# Editing a minibinder against avian phospholipase A2

Target, phospholipase A2 from birds: MKNLLFVLFLAWLLPARSSVLELERMIRAATGRSALLSYSWYGCFCGIGGRGTPVDSTDRCCHAHDCCYRKLREGTCTPLITPYRFDIADGDIICSDEQSWCKRETCLCDKAVASCFASALHSYNRSYLFYFKLKCQGSKLQC

Starting binder: SLEEAKEIAIKLYTKYHKTGKKLMEYYLDNIDEENTEEVIEIGVIGWTLFYIAQAFYEFIMSQ

Structure prediction before any mutation:
């Protein structure tokens, strides 16, 4: 039972590792925090879904990221399953020009949120970490 | 009915959010000091409960 659940959990993570792993590494590099643990359920817009009004600066970063991804989806890209390459040089995140437009644009959306999170660390509020989504009332994502 | 599904989604989300928060807080408090199989398994269970509860809630509420 335990071993089966663990294997199923790891297998469930494998498809998500395409772009989510790059995003996790990028955010960890920019903030020193794990995105999986610190930003997965934060506020109203961090993680899956989203509605209502961002609760603070960190949540506004997530709102903008959701809008960035929506713009790509309205085009021809599927950012959640688009792996990309990036480097870190002199504290800067560099999205490689030697990859497809969808890969580069996805990388740029993720760079923007990672930089935004780093800029908002001073106001990060642990009480929003496991935010109760019933408090997020209003329209779905507005961009 | 959709209204019944929304009521169920709210109840399930509320219940599993509370449980997932407890498990994730245990994981966060203990993983840096002790990375035993038990602590890791609790973290996996907690994270998965959060994901499933929130994904179901968001799917139903978007209908």
């Amino acid at each position: 039972m335990k071993n089966l659940l663990f294997v199923l959990f790891l297998a469930w993570l494998l498809p998500a590792r395409s772009s989510v792993l790059e995003l996790e590494r990028m955010i960890r590099a920019a903030t020193g925090r794990s995105a999986l643990l610190s930003y997965s359920w934060y506020g109203c817009f961090c993680g899956i879904g989203g509605r209502g009004t961002p609760v603070d600066s960190t949540d506004r970063c997530c709102h903008a990221h959701d809008c960035c991804y929506r713009k790509l989806r309205e085009g021809t890209c599927t950012p959640l399953i688009t792996p990309y390459r990036f480097d870190i040089a002199d504290g800067d995140i560099i999205c490689s020009d030697e990859q497809s437009w969808c890969k580069r644009e996805t990388c740029l959306c993720d760079k923007a949120v990672a930089s935004c999170f780093a800029s908002a660390l001073h106001s990060y509020n642990r009480s929003y970490l496991f935010y109760f989504k019933l408090k997020c009332q209003g329209s779905k994502l507005q961009c | 009915s959709l209204e019944e599904a929304k009521e169920i989604a709210i109840k399930l989300y509320t219940k599993y959010h509370k449980t997932g928060k407890k498990l994730m807080e245990y994981y966060l408090d203990n993983i840096d000091e002790e990375n035993t199989e038990e602590v890791i398994e609790i973290g996996v269970i907690g994270w998965t409960l959060f994901y499933i509860a929130q994904a179901f809630y968001e799917f139903i509420m978007s209908q």

Every structure and effect described here comes from computational prediction rather than measurement.

## Candidate 1

Q: Should I expect the binder edit Glu41Met to boost binding?

A: No, expect essentially no change. This helix 2 position trades contact with target Lys2 for Leu5, while binder Tyr51 loses target Trp12. The starting design remains the current lead.

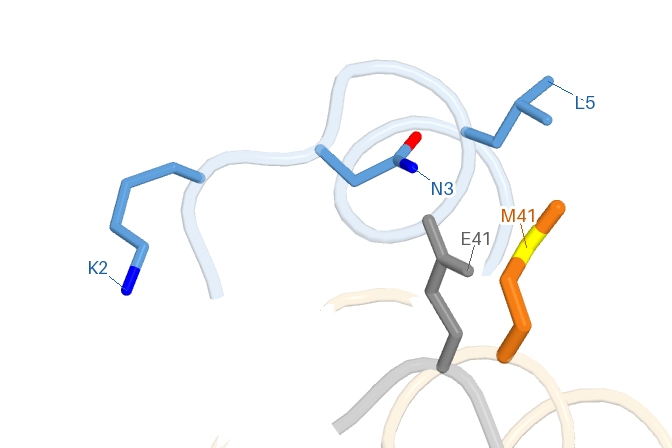
Glu41Met, with the old side chain gray, the new one orange, and target Lys2, Asn3 and Leu5 blue. In every panel, a dashed line is a polar contact in that particular model; the text follows the consensus of the predictions, so the two can differ.

## Candidate 2

Q: Should Tyr13Gln be considered a downgrade from the current lead?

A: Yes, a large predicted downgrade. On helix 1, binder Tyr13 lies against target Phe132 and Lys133 and hydrogen-bonds to the backbone of Tyr131 and Lys133. The glutamine variant cannot be placed reliably, perhaps because it lacks tyrosine's ring and reach.

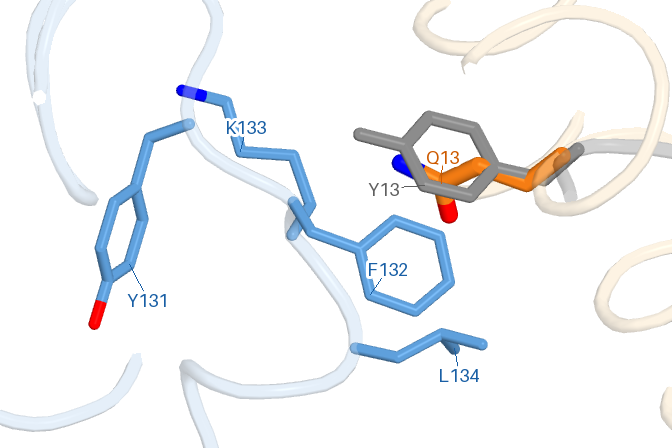
Tyr13Gln beside target Tyr131, Phe132 and Lys133.

## Candidate 3

Q: Could Ala55Gly cost the binder some of its grip?

A: No, the predicted grip tightens greatly, and this becomes the current lead. On helix 2, alanine only grazes target Ile48, and glycine makes no lasting contact. Removing the methyl may let the binder settle differently: its His17 gains packing and a backbone hydrogen bond with target Tyr131. Binder Tyr13 loses its own bond there but replaces binder Ile10 against target Leu134.

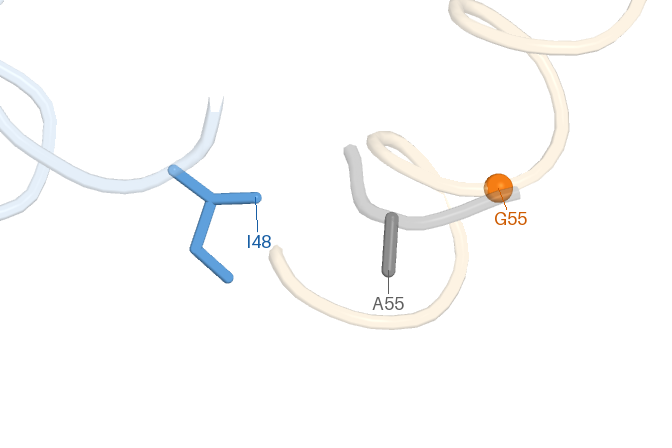
Ala55Gly near target Ile48.

## Candidate 4

Q: Is Met24Gln tolerated without loss of affinity?

A: No, predicted affinity falls sharply. Binder Met24, on helix 1, rests against target Phe130. Glutamine yields no dependable pose, suggesting that a polar amide suits this ring less well than a greasy side chain.

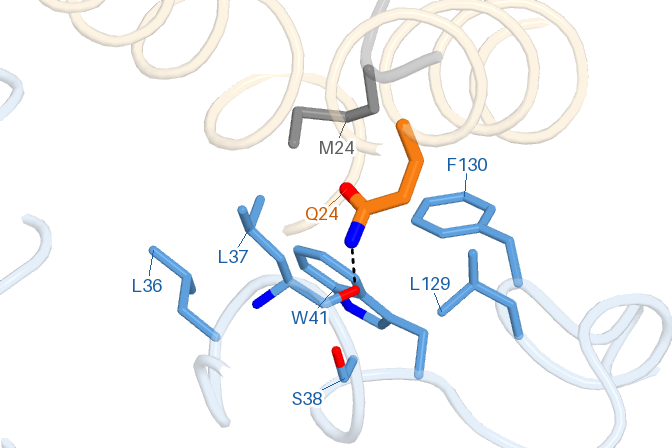
Met24Gln with target Leu37, Trp41 and Phe130.

## Candidate 5

Q: Is binding stronger or weaker with Val44Phe + Trp47Lys + Tyr57Lys?

A: Much weaker, by prediction. In the current lead's helix 2, Val44 touches target Trp12; Trp47 meets target Trp12, Leu36, Ser40 and Trp41; and Tyr57 meets target Arg51, Lys133 and Leu134. No convincing complex forms. Swapping rings for charges may spoil the packing, but no single edit can be blamed.

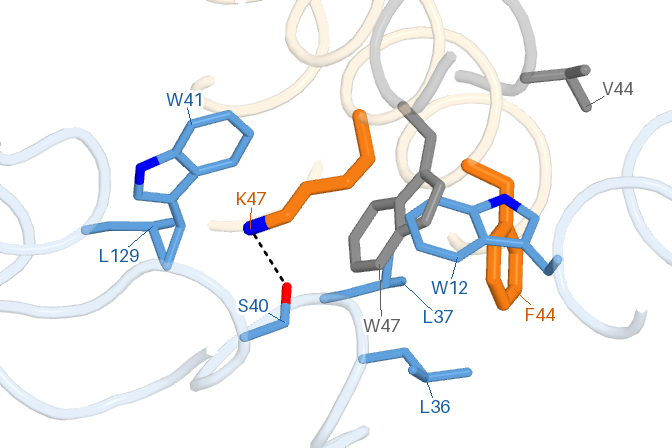
Val44Phe + Trp47Lys near target Trp12, Leu36 and Trp41.

## Candidate 6

Q: Does Tyr51Leu favour or disfavour binding?

A: It favours binding in the model and joins the current lead. On helix 2, tyrosine touches target Trp41 and Ile48, whereas leucine keeps only Trp41. A smaller nonpolar side chain may fit more comfortably, though the contacts alone do not explain the gain.

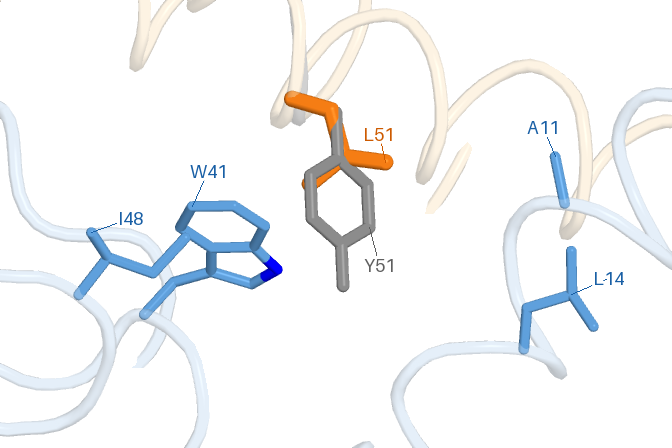
Tyr51Leu beside target Trp41 and Ile48.

## Candidate 7

Q: Should I expect Lys21Leu + Trp47Asp + Leu51Lys to boost binding?

A: No, expect a decline. Binder positions 21 and 51 still touch target Phe130 and Trp41, respectively. Binder Asp47 hydrogen-bonds to target Trp41 but gives up tryptophan's packing against Leu36, Ser40 and Trp41, and binder Glu25 loses target Phe130. The new charges may suit this largely nonpolar patch poorly.

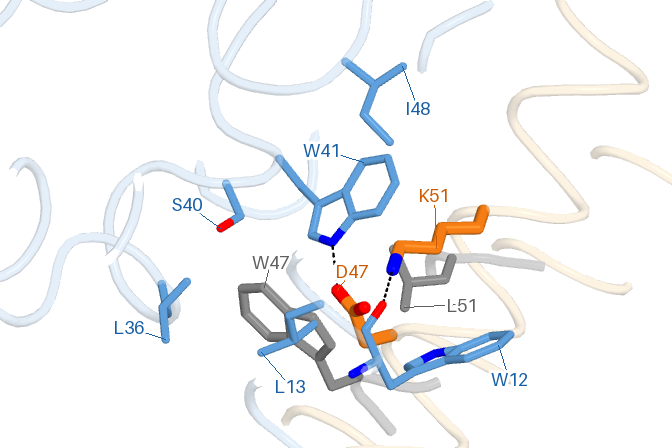
Trp47Asp + Leu51Lys with target Leu36, Ser40 and Trp41.

## Candidate 8

Q: Does Glu25Met count as a downgrade from the current lead?

A: Yes, a predicted downgrade. Both side chains reach from helix 1 to target Phe130, so the contacts leave the loss unexplained. Glutamate's charge may complement nearby target Arg126.

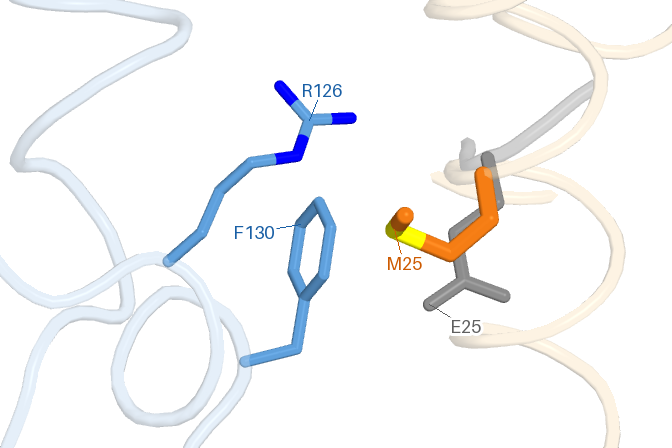
Glu25Met near target Arg126 and Phe130.

## Candidate 9

Q: Could Trp47Phe + Gln54Lys + Met61Gln loosen the binder's grip?

A: Yes, the modelled grip loosens greatly. In the current lead, Trp47 covers the patch around target Trp41, Gln54 hydrogen-bonds to the backbone of target Ile48, and Met61 touches target Arg51. The variant has no trustworthy pose, and this candidate alone cannot apportion the loss.

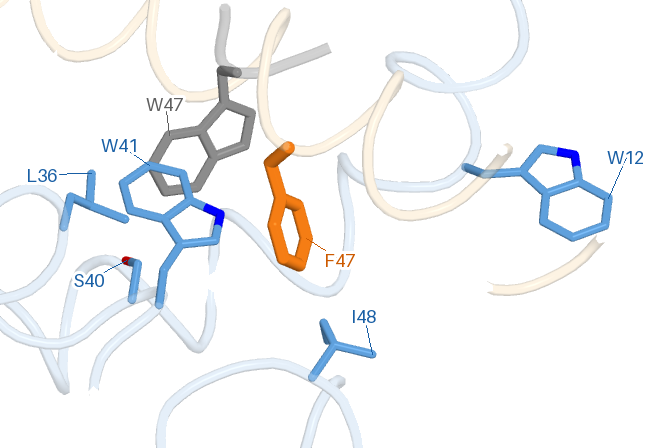
Trp47Phe beside target Leu36, Ser40 and Trp41.

## Candidate 10

Q: Is Gln54Arg tolerated without loss of affinity?

A: No, much of the predicted affinity is lost. Binder Gln54 nestles against target Trp41 and Ile48, bonding to the latter's backbone. Arginine leaves the binder's placement uncertain, possibly because it is too long or its positive charge is unwelcome here.

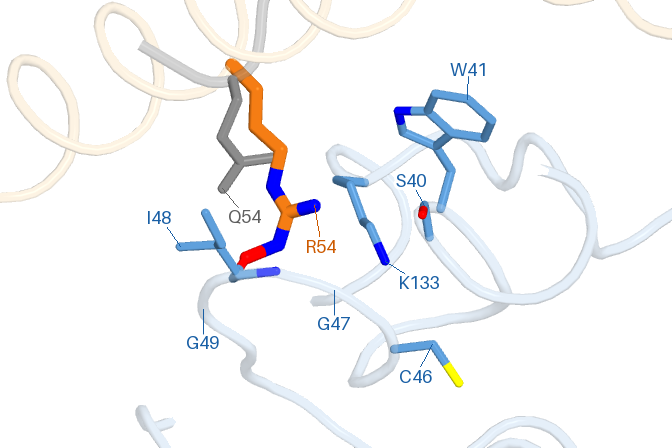
Gln54Arg with target Trp41, Ile48 and Lys133.

## Candidate 11

Q: Which word fits binding with Lys21Gln + Tyr27Leu + Ile45Lys: stronger or weaker?

A: Weaker, by a wide predicted margin. Binder Lys21 and Tyr27 touch target Phe130 and Leu37, respectively, while binder Ile45 has no consistent target partner. Without a reliable model of the variant complex, lost packing cannot be distinguished from a disturbed binder fold.

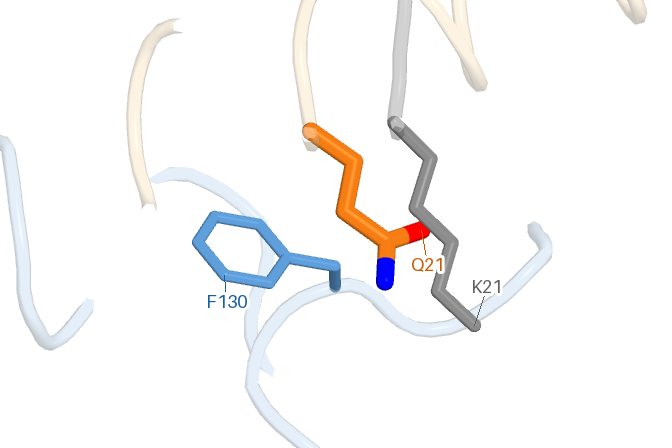
Lys21Gln next to target Phe130.

## Candidate 12

Q: Is binding favoured or disfavoured by Tyr13Pro + Glu25Met + Leu28Ser?

A: It is strongly disfavoured in the prediction. Binder Tyr13 lies along target Phe132 to Leu134, while binder Glu25 and Leu28 touch target Phe130. No credible pose emerges. Proline may distort helix 1 and serine offers little nonpolar surface, but their effects are not separated.

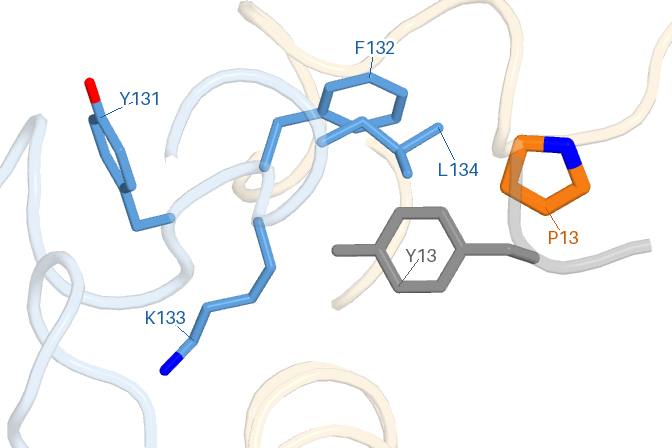
Tyr13Pro, laid onto the earlier design's pose, beside target Phe132, Lys133 and Leu134.

## Candidate 13

Q: Should I expect a boost in binding from Lys21Arg + Phe50Tyr + Tyr57Gly?

A: No, expect a steep decline. Binder Lys21 touches target Phe130, binder Phe50 meets target Trp41 and Phe130, and binder Tyr57 covers target Lys133 and Leu134. The variant's placement is unresolved. A hydroxyl among aromatic rings, or glycine's missing side chain, could each contribute.

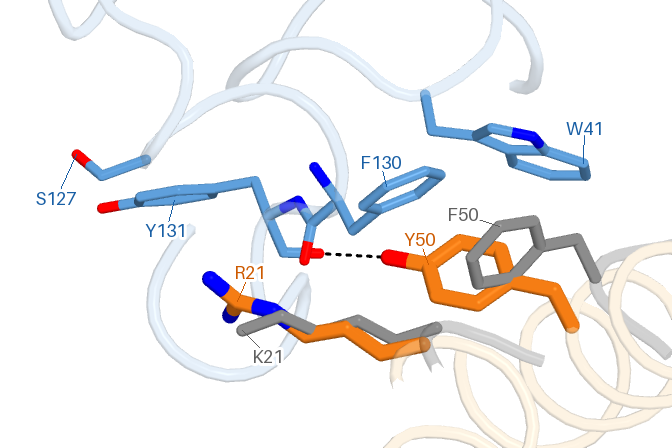
Lys21Arg + Phe50Tyr near target Trp41 and Phe130.

## Candidate 14

Q: Should Glu4Lys + Phe50Leu + Met61Glu be considered a downgrade?

A: No, it is a predicted upgrade, and all three edits enter the current lead. Binder Glu61 keeps the contact with target Arg51 and adds a salt bridge. Binder Leu50 retains target Trp41 and Phe130, while position 4 stays off the interface. Elsewhere, binder Trp47 gains target Phe9, and binder Gln54 stops packing against target Ile48. The charge pairing plausibly helps, but is not tested alone.

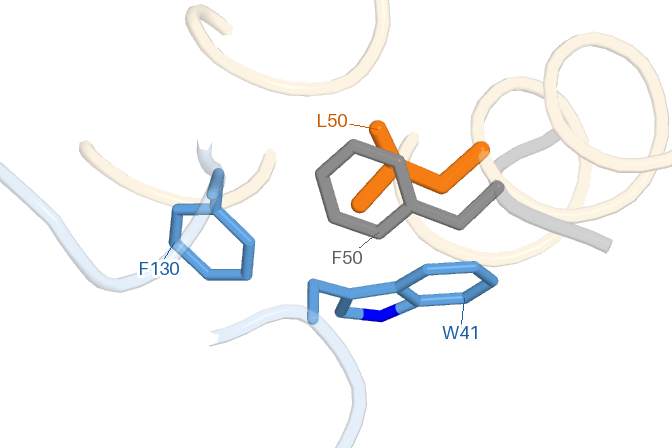
Phe50Leu with target Trp41 and Phe130.

## Candidate 15

Q: Could Met24Gln + Glu25Met + Glu61Trp cost the binder some grip?

A: Yes, the computed grip slackens severely. Binder positions 24 and 25 both face target Phe130, and each of those edits is harmful alone in an earlier lead. Tryptophan also cannot form the salt bridge to target Arg51. These drawbacks may combine to leave no well-defined complex.

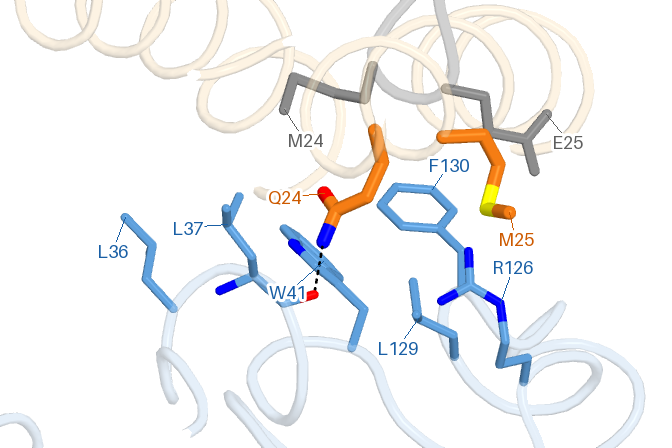
Met24Gln + Glu25Met beside target Arg126, Leu129 and Phe130.

## Candidate 16

Q: Can the binder take Tyr13Leu without losing affinity?

A: No, predicted affinity drops steeply. Tyrosine meets target Phe132 and Leu134 and hydrogen-bonds to the Lys133 backbone, whereas leucine merely brushes Phe132. Binder Thr14 also loses target Phe132, and binder His17 loses its bond to target Tyr131. New contacts from binder Ile10, Leu28 and Ala53 apparently cannot compensate.

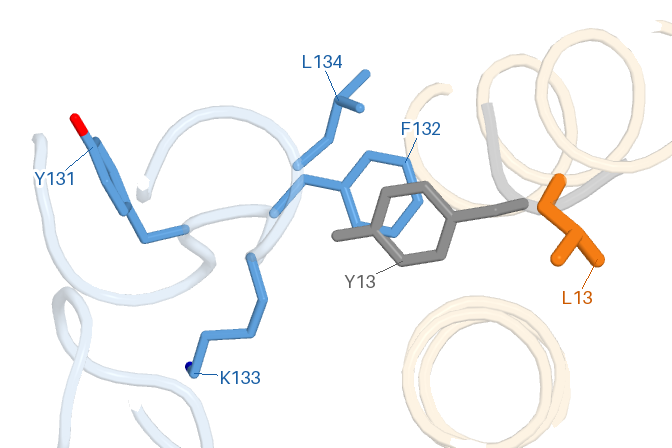
Tyr13Leu near target Phe132, Lys133 and Leu134.

## Candidate 17

Q: Does Tyr13Met + Trp47Leu + Gln54Glu make binding stronger or weaker?

A: Weaker, as modelled. Binder Met13 keeps target Phe132 and Leu134 but lacks the backbone hydrogen bond. Binder Leu47 covers a smaller patch, target Phe6 and Trp41, and binder Glu61 loses its packing against target Arg51. These losses seem to outweigh binder Glu54's new hydrogen bond to target Trp41 and contact with Ile48.

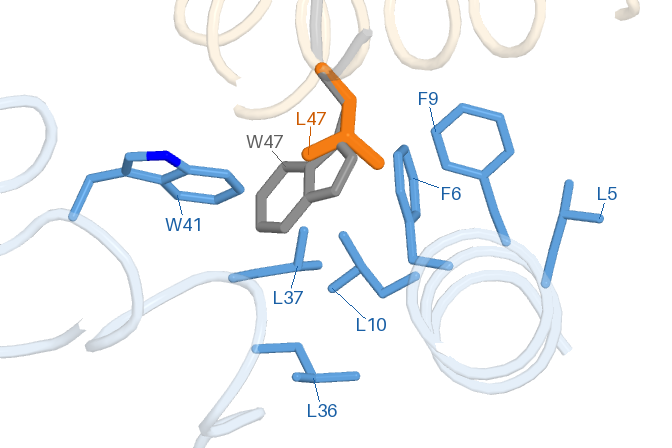
Trp47Leu with target Phe6, Phe9 and Trp41.

## Candidate 18

Q: Does Trp47Phe alone favour or disfavour binding?

A: Neither, according to the prediction, so the current lead stands. Phenylalanine keeps target Phe9, Leu36 and Trp41 while giving up Leu5 and Ser40. Binder Gln54 trades contact with target Trp41 for a hydrogen bond to the Ile48 backbone. A smaller ring seems sufficient, which points to the other edits in candidate 9, although that lead differs.

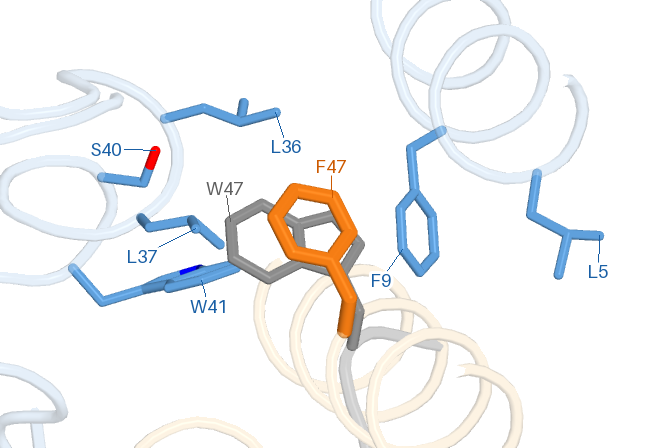
Trp47Phe beside target Phe9, Leu36 and Trp41.

## What this target wants

The best design is candidate 14, which carries Glu4Lys + Phe50Leu + Tyr51Leu + Ala55Gly + Met61Glu and is predicted to bind far better than the start.

Final binder: SLEKAKEIAIKLYTKYHKTGKKLMEYYLDNIDEENTEEVIEIGVIGWTLLLIAQGFYEFIESQ

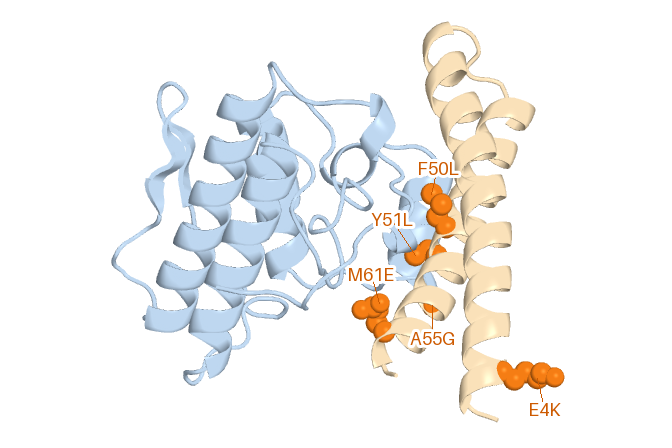
The final complex, with the target pale blue, the binder pale orange and the side chains that differ from the start as orange spheres.

On binder helix 1, the predictions favour tyrosine at 13, combining ring packing with a backbone hydrogen bond, alongside His17, which also bonds to the target's backbone. Around target Phe130, they prefer nonpolar methionine at binder position 24 and glutamate at 25.

On binder helix 2, they favour an aromatic ring at 47, leucine at 51 and glutamine at 54, all near target Trp41, plus glycine at 55. Leucine at 50 and a glutamate at 61 facing target Arg51 are supported only as part of a combined change.

The predictions argue against glutamine or leucine at binder position 13, glutamine at 24, methionine at 25 and arginine at 54. Charges at 47 and 51 also look unfavourable, though that evidence comes only from combined edits.